# A nanobody against ribosome silencing factor

The target is ribosome silencing factor from an Acholeplasmataceae bacterium, possibly a single domain of the protein.

Target sequence: MELVKKIYQSIEKVNLKAVKGYDLENQSPFYRYVIFGTGQKRQSDALIGYLKEELKGAYQIRGIEGKSSNWLLIDCGDVIVHVFNSEEREFYQFDERFLGVKEIKL

Starting nanobody (VHH), 124 residues: QVQLQESGGGLVQAGGSLRLSCAASGRSFSSYSMGWFRQAPGKEREFVAAISGSGRLRYDADSVKGRFAISRDNAKNTVYLQMNSLKPEDTAVYYCAATVLRVFWDDEETYHYWGQGTQVTVSS

The predicted pose of the binder on its target:
């Protein structure tokens, strides 16, 4: 929960749209929460910087895939963050993959 | 489209090591996330390990954590599974798989392309 709140604070700073969060509970052995939103490449790159500062000293970013692309993934340990443009989000039916998963109130 | 071919399986004594290879053909190998799955006789196919397109993210099943290591060489269009400290319970057909998705890498339904499998047999 503290990690989710810190990540959401950084997401607010870059003004992503249609932000959603999900609690996977026991559906993944690798992380518990997924937070994602729609944004442009510049917002995605800025988010990396805000997350590095916000999580410094308390949490570790395990890795980043798709920097400066239309689909960014940031592994923050217990929380995975995705940022993509609306076209990619729709094409891969990303929202639909969470049907039946508990949504987090952000 | 990508075609996948596993190699490197065989018979090994418990405690031994093997390295599996999966050669990919087709374009844009670095765009694919890659996974290894295995299926023992009479059991469901299970996730073993996954690696992102760049190789920067890796995930391992608890049953193999610390013993197996997934890696990739994008210049050679190949993904590897280094298997150490092998146990009889690791006996299975091992499958290489590929997807363009960046979520749910431990779910076999995430993967679009599959190899034919390579047999690994660990004797006690």
């Amino acid at each position: 929960m503290e990690l989710v709140k810190k990540i959401y604070q950084s997401i607010e700073k870059v003004n992503l749209k249609a932000v959603k969060g999900y609690d996977l509970e026991n559906q993944s052995p690798f992380y518990r929460y997924v937070i994602f939103g729609t944004g442009q490449k510049r917002q995605s790159d800025a988010l990396i910087g805000y997350l590095k500062e916000e999580l410094k000293g308390a949490y570790q970013i395990r890795g980043i895939e798709g920097k400066s692309s239309n689909w960014l993934l940031i592994d923050c340990g217990d929380v995975i963050v995705h940022v993509f443009n609306s076209e990619e989000r729709e094409f891969y039916q990303f929202d639909e993959r969470f049907l039946g998963v508990k949504e987090i109130k952000l | 489209q990508v075609q996948l071919q596993e190699s490197g399986g065989g018979l090994v004594q418990a405690g031994g090591s093997l390295r599996l290879s999966c050669a990919a053909s087709g374009r844009s190998f670095s765009s694919y996330s890659m996974g290894w799955f295995r299926q023992a006789p009479g059991k469901e196919r299970e996730f073993v390990a996954a690696i992102s397109g760049s190789g920067r993210l890796r995930y391992d099943a608890d049953s193999v954590k610390g013993r197996f290591a997934i890696s990739r060489d994008n210049a050679k269009n190949t993904v590897y599974l280094q298997m150490n400290s092998l146990k009889p319970e690791d006996t299975a057909v091992y499958y290489c798989a590929a997807t363009v998705l960046r979520v749910f890498w431990d779910d076999e339904e995430t993967y679009h392309y599959w190899g034919q499998g390579t047999q690994v047999t660990v004797s006690s």

The site spans target strands, an adjoining loop and a helical patch. On the strands, the binder's CDR2 offers hydrogen bonds from Ser52 and Ser54 to target Glu65, and from Tyr59 to target Asp75. Binder Phe47, Tyr59 and Asp106 gather around Phe30 of the target loop, while CDR3 reaches from target Trp71 to the helical residues Tyr92, Phe94, Arg97 and Phe98. Numbering runs sequentially along each chain and follows no antibody scheme.

All structures and binding outcomes here are computed rather than measured. Each candidate is made from, and compared with, the best design so far, called the baseline.

## R102W+V103Q

For R102W+V103Q, the predicted outcome is a large loss of affinity. In the baseline's CDR3, Arg102 lies against target Glu65 and Trp71 and hydrogen-bonds to the Trp71 backbone, while Val103 meets target Phe94. The candidate cannot be docked reliably. Losing arginine's polar reach or putting an amide beside an aromatic ring could each be responsible.

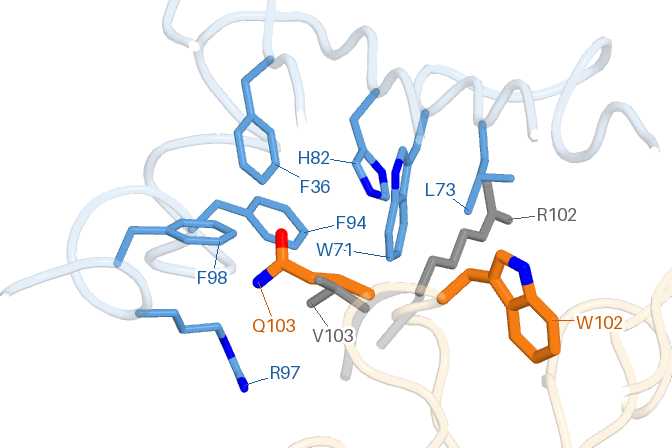
R102W+V103Q near target Trp71 and Phe94, with old side chains in gray, new ones in orange and target residues in blue. Here and below, any dashes link polar atoms that lie close in one sampled model; only those that persist from model to model count as bonds in the text.

## S28T+R102V

Placed in the baseline, S28T+R102V shifts predicted binding sharply for the worse. Binder Ser28, in CDR1, has no lasting contact with the target, so suspicion falls on position 102, where valine lacks arginine's length and charge. No dependable complex emerges to confirm this.

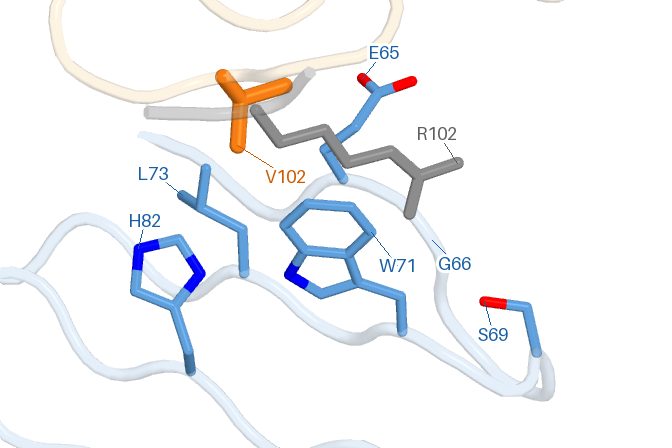
R102V laid onto the baseline's pose, near target Glu65 and Trp71.

## L101D+F104I

Variant L101D+F104I, assessed against the target, shows a large loss in computed affinity. Binder Leu101 normally rests on target Tyr92 and Arg97, and binder Phe104 on target Leu24, Arg97 and Phe98. The variant's placement is uncertain, but adding a charge and removing a ring plausibly spoil this nonpolar cover over the helical patch.

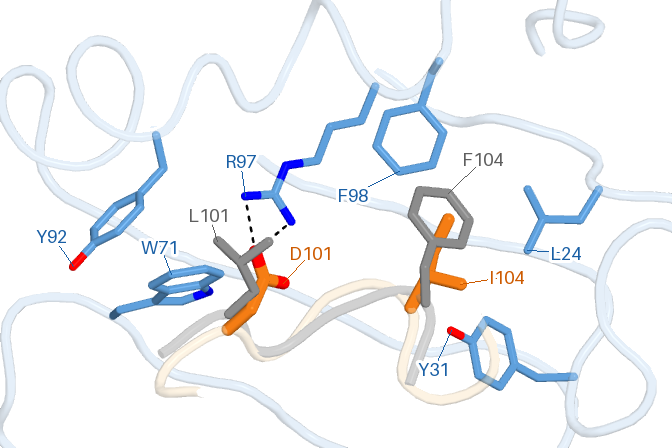
L101D+F104I with target Leu24, Tyr92, Arg97 and Phe98.

## L57W+R102V

The prediction for L57W+R102V is a steep fall in affinity, with no trustworthy binding mode. Leu57 of CDR2 fits against target Gly63, Leu73 and Asp75, where an indole may be too bulky. Binder Arg102 is lost as well, so the two costs cannot be separated.

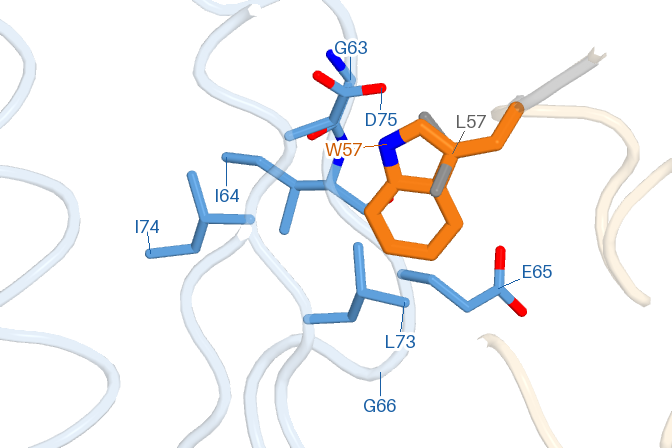
L57W superimposed on the baseline's pose, beside target Gly63, Leu73 and Asp75.

## L101K+F104H

Introducing L101K+F104H moves modelled binding strongly in the unfavorable direction, and the complex becomes ill defined. Both CDR3 positions again lose hydrophobic character. Lysine would bring a like charge toward target Arg97, and histidine offers target Leu24 and Phe98 a smaller, more polar ring.

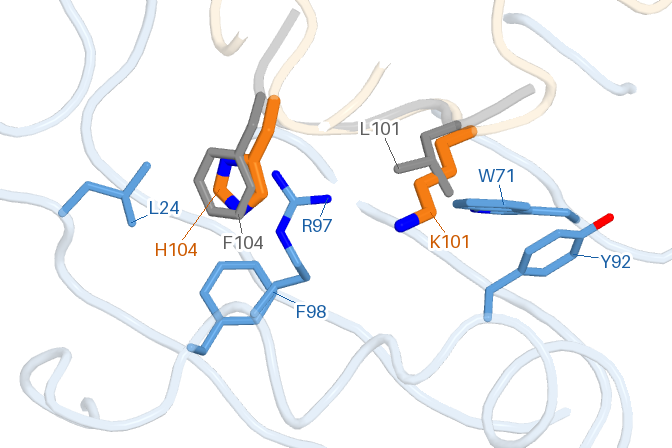
L101K+F104H near target Tyr92, Arg97 and Phe98.

## R56L+L57F

Against the target, variant R56L+L57F loses much of its predicted affinity. Binder Arg56 only grazes target Arg62 and Ile64, whereas binder Leu57 sits directly on the strands. A rigid ring may fit there less well than leucine, though without a reliable structure this remains an inference.

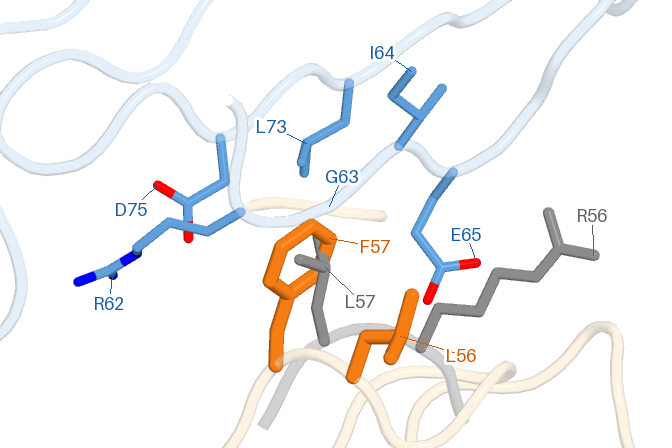
R56L+L57F beside target Arg62, Gly63, Ile64 and Asp75.

## T99S+H112N

For T99S+H112N, the expected outcome is a loss of affinity. Neither CDR3 position holds a steady contact with the target before or after mutation, and binder Trp105 even gains one with target Leu73. The contacts do not explain this result.

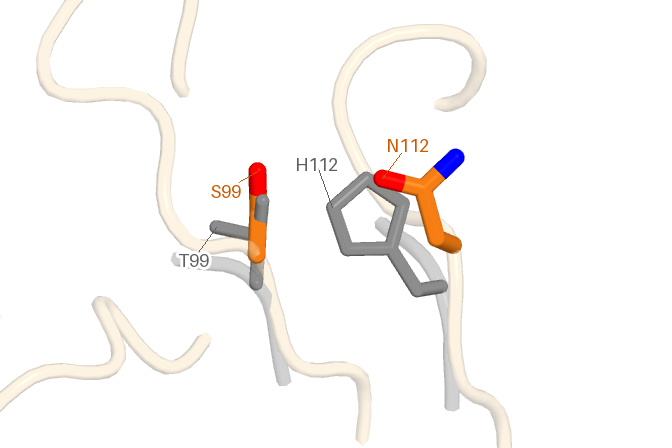
T99S+H112N, with no target residue close enough to be drawn.

## G53F+S54N

In the baseline, G53F+S54N greatly weakens predicted binding and leaves no credible docking. Ser54 of CDR2 hydrogen-bonds to target Glu65 through both backbone and side chain, with binder Gly53 just brushing the same residue. A phenyl ring could distort this turn, or asparagine could misplace the hydrogen-bond donor.

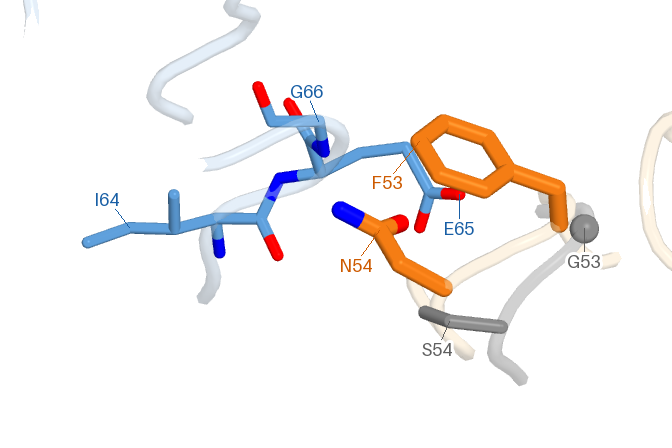
G53F+S54N laid onto the baseline's pose, near target Ile64, Glu65 and Gly66.

## L57F+V100T

Variant L57F+V100T comes out far lower in computed affinity, with its position on the target unresolved. Phenylalanine again replaces the binder leucine that lies on target Gly63, Leu73 and Asp75. Threonine also adds a hydroxyl where Val100 of CDR3 touches target Tyr92, so either mutation may contribute.

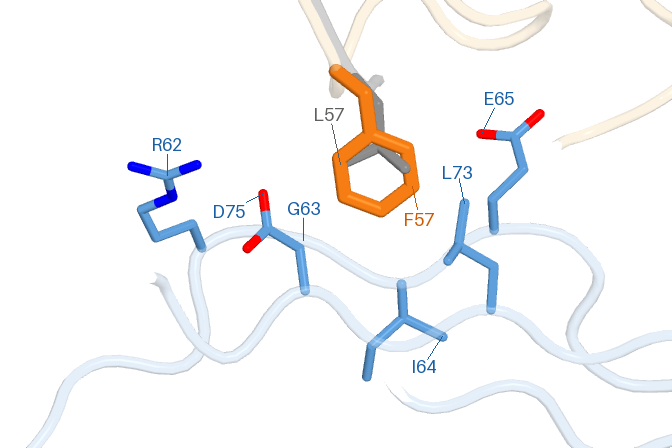
L57F with target Gly63, Leu73 and Asp75.

## L57Y+R102T

The predicted result of L57Y+R102T is a large loss of affinity. An aromatic residue at binder position 57 is once more paired with a short one at 102, and no convincing complex forms. Crowding near target Gly63 and loss of the hydrogen bond to target Trp71 are both plausible causes.

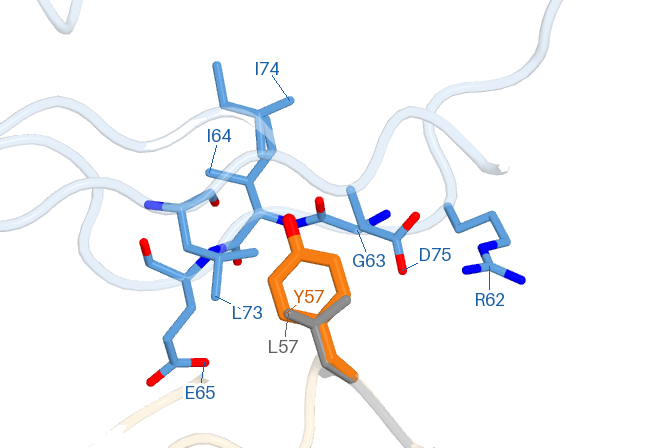
L57Y overlaid on the baseline's pose, near target Gly63, Leu73 and Asp75.

## R102K+F104M

Placed in the baseline, R102K+F104M shifts predicted binding unfavorably. Binder Lys102 preserves arginine's contacts, including the hydrogen bond to the target Trp71 backbone, and adds target Leu73. Binder Met104, however, gives up target Leu24, Arg97 and Phe98 and merely skims Tyr31. The missing ring is the likelier cause, although lysine is not tested alone.

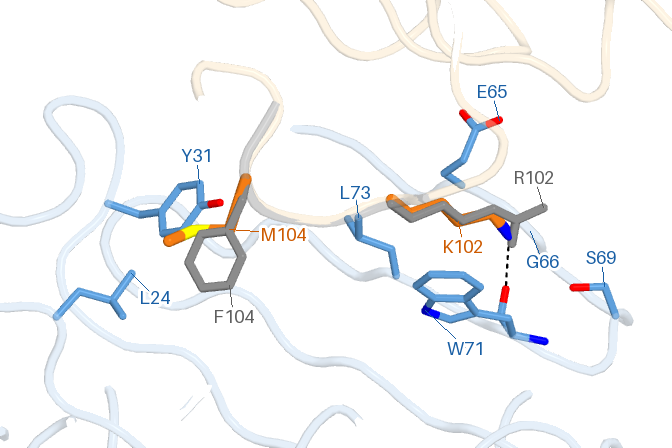
R102K+F104M with target Leu24, Tyr31, Glu65, Trp71 and Leu73.

## L101V+V103I

Variant L101V+V103I, assessed against the target, shows a gain in predicted affinity. Where binder Val103 meets only target Phe94, Ile103 also reaches Phe36, Trp71 and His82. Binder Val101 trades leucine's packing on target Tyr92 and Arg97 for glancing contacts, and binder Asp107 now forms a salt bridge with that arginine.

Isoleucine's extra carbon probably fills an aromatic hollow more completely, while the shorter residue at 101 may free target Arg97 for ion pairing. Both mutations are carried into the new baseline.

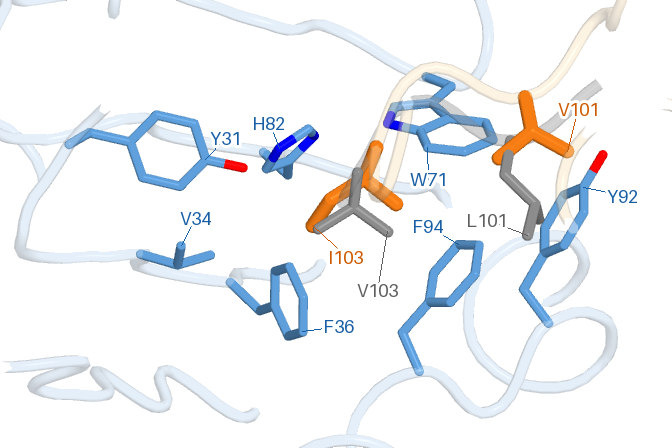
L101V+V103I among target Phe36, Trp71, His82, Tyr92 and Phe94.

## S54Y+I103M

For S54Y+I103M, the computed outcome is a large loss of affinity. Binder Tyr54 keeps the backbone hydrogen bond to target Glu65 but replaces serine's side-chain bond with packing. Binder Met103 exchanges target Trp71 for Phe98, and binder Val101 gains target Phe94. The lost hydrogen bond and methionine's flexibility may both matter, though the contacts change little for so large an effect.

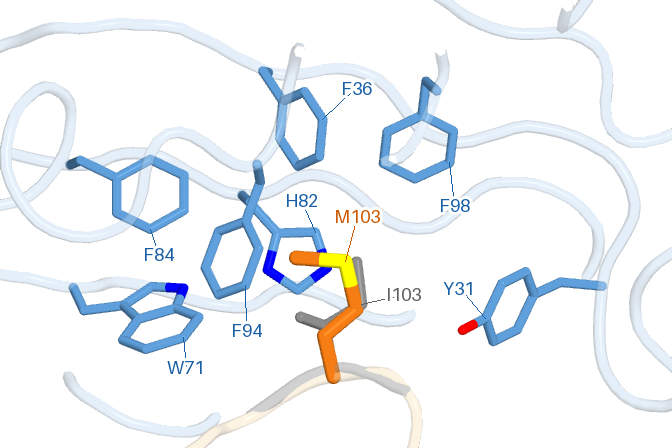
I103M among target Phe36, Trp71, His82, Phe94 and Phe98.

## R102G+F104N

Adding R102G+F104N to the baseline severely weakens modelled binding, and no reliable arrangement is found. Glycine removes the binder side chain lying along target Trp71 and may loosen CDR3. Asparagine replaces the ring that, in this baseline, rests on target Phe94, Arg97 and Phe98.

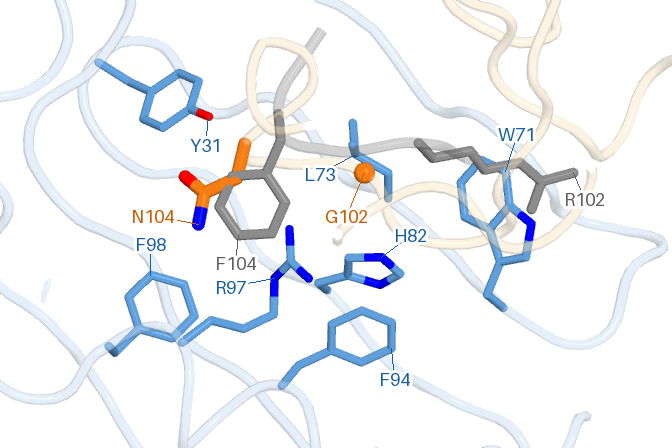
R102G+F104N near target Trp71, Phe94, Arg97 and Phe98.

## G55L+R102Y

Variant G55L+R102Y suffers a large drop in predicted affinity and cannot be placed with confidence. Gly55 of CDR2 hardly meets target Glu65, but may permit a turn that leucine resists. At binder position 102, tyrosine probably cannot reproduce arginine's hydrogen bond to the target Trp71 backbone.

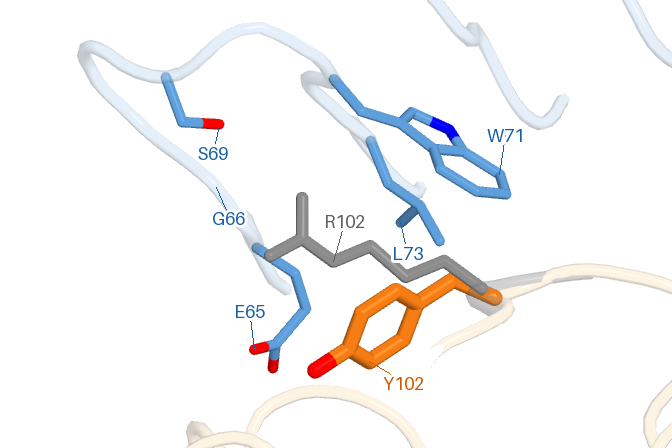
R102Y laid onto the baseline's pose, beside target Glu65, Ser69 and Trp71.

## S52I+R56E

The prediction for S52I+R56E is essentially no change in affinity. In CDR2, Ile52 still touches target Glu65 but loses the hydrogen bond, while Glu56 settles against target Gly63. Binder Val101 and Arg102 gain packing on target Phe94 and Glu65, respectively. The bond from position 52 is either dispensable or offset by these gains, and the baseline stays as it is.

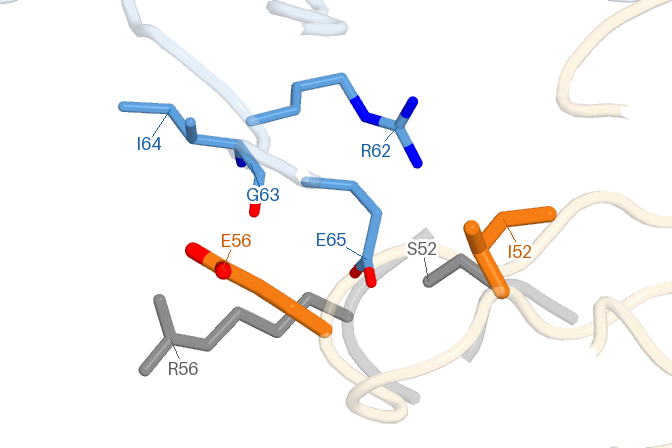
S52I+R56E with target Arg62, Gly63 and Glu65.

## R102P+H112N

Placed in the baseline, R102P+H112N shifts expected binding far downward. Binder Pro102 still touches target Trp71 but makes no hydrogen bond to its backbone, and position 112 remains without steady contact. Binder Phe104 loses target Phe94 and Arg97, although Val101 gains target Phe84 and Ile103 gains target Phe98 and a backbone hydrogen bond to target Tyr31. Proline seems to rearrange CDR3 at a cost the new contacts do not repay.

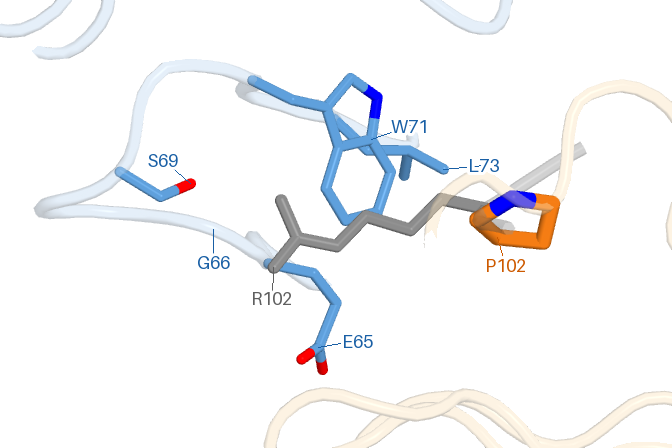
R102P near target Glu65, Trp71 and Leu73.

## S52T+T99S

Variant S52T+T99S, set against the target, gains predicted affinity. Thr52 of CDR2 keeps serine's hydrogen bond and packing with target Glu65, while position 99 of CDR3 still has no steady contact. Elsewhere, binder Val101, Arg102 and Asp106 pick up target Phe94, Glu65 and Pro29, respectively.

Threonine's branch may steady the hydroxyl, or Ser99 may let CDR3 settle. T99S also appears in an earlier losing pair, which hints at Thr52 but does not isolate it. Both mutations are kept.

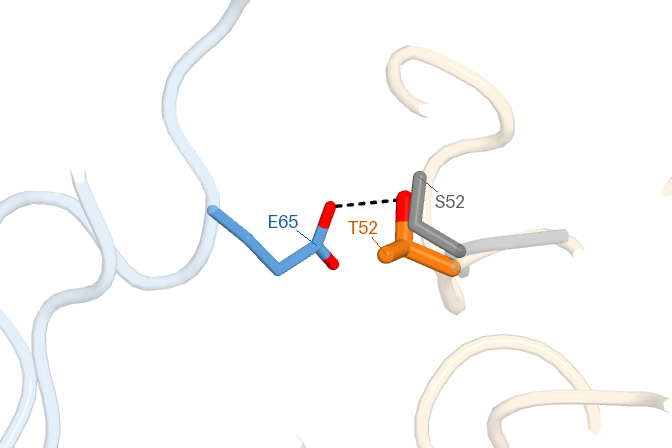
S52T beside target Glu65.

## S52T+T99S+L101V+V103I

The best design overall combines these four mutations. It is predicted to bind far better than the starting nanobody, and its interface is modelled with confidence.

Final sequence: QVQLQESGGGLVQAGGSLRLSCAASGRSFSSYSMGWFRQAPGKEREFVAAITGSGRLRYDADSVKGRFAISRDNAKNTVYLQMNSLKPEDTAVYYCAASVVRIFWDDEETYHYWGQGTQVTVSS

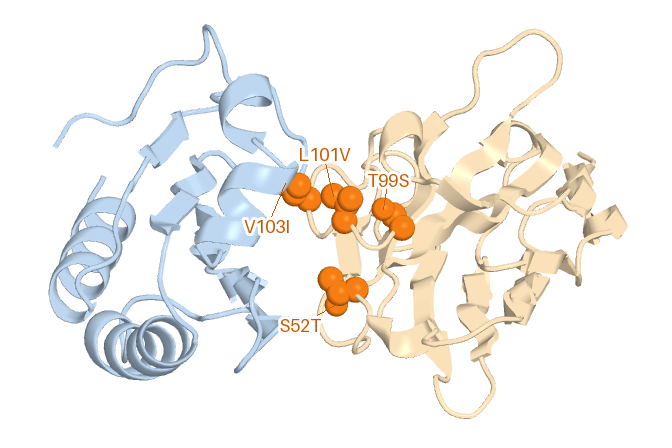
The whole final complex, with the target in pale blue, the binder in pale orange and the side chains of S52T+T99S+L101V+V103I as orange spheres.

## What this target asks of a binder

In CDR3, the predictions favor arginine at 102, hydrogen-bonded to the target Trp71 backbone; among the replacements, only lysine visibly preserves that bond. They favor isoleucine at 103, paired with valine at 101, against target Phe36, His82 and Phe94, and phenylalanine at 104 over target Phe94, Arg97 and Phe98. Binder Trp105 adds packing on target Leu73 and Ile80, and binder Asp107 supplies the countercharge to target Arg97.

In CDR2, they favor small hydroxyl residues at 52 and 54 facing target Glu65, although 52 tolerates isoleucine alongside R56E. Leucine at 57 and tyrosine at 59 meet target Asp75, while binder Phe47, Tyr59 and Asp106 enclose target Phe30.

The predictions disfavor candidates with aromatic residues at binder position 57, bulkier residues at 53 to 55, a charge at 101, glutamine or methionine at 103, or any tested replacement of Arg102 or Phe104. Because every candidate carries two mutations, these preferences are inferred from pairs. Both predicted gains come from adding or removing a single carbon per side chain while keeping its chemical character.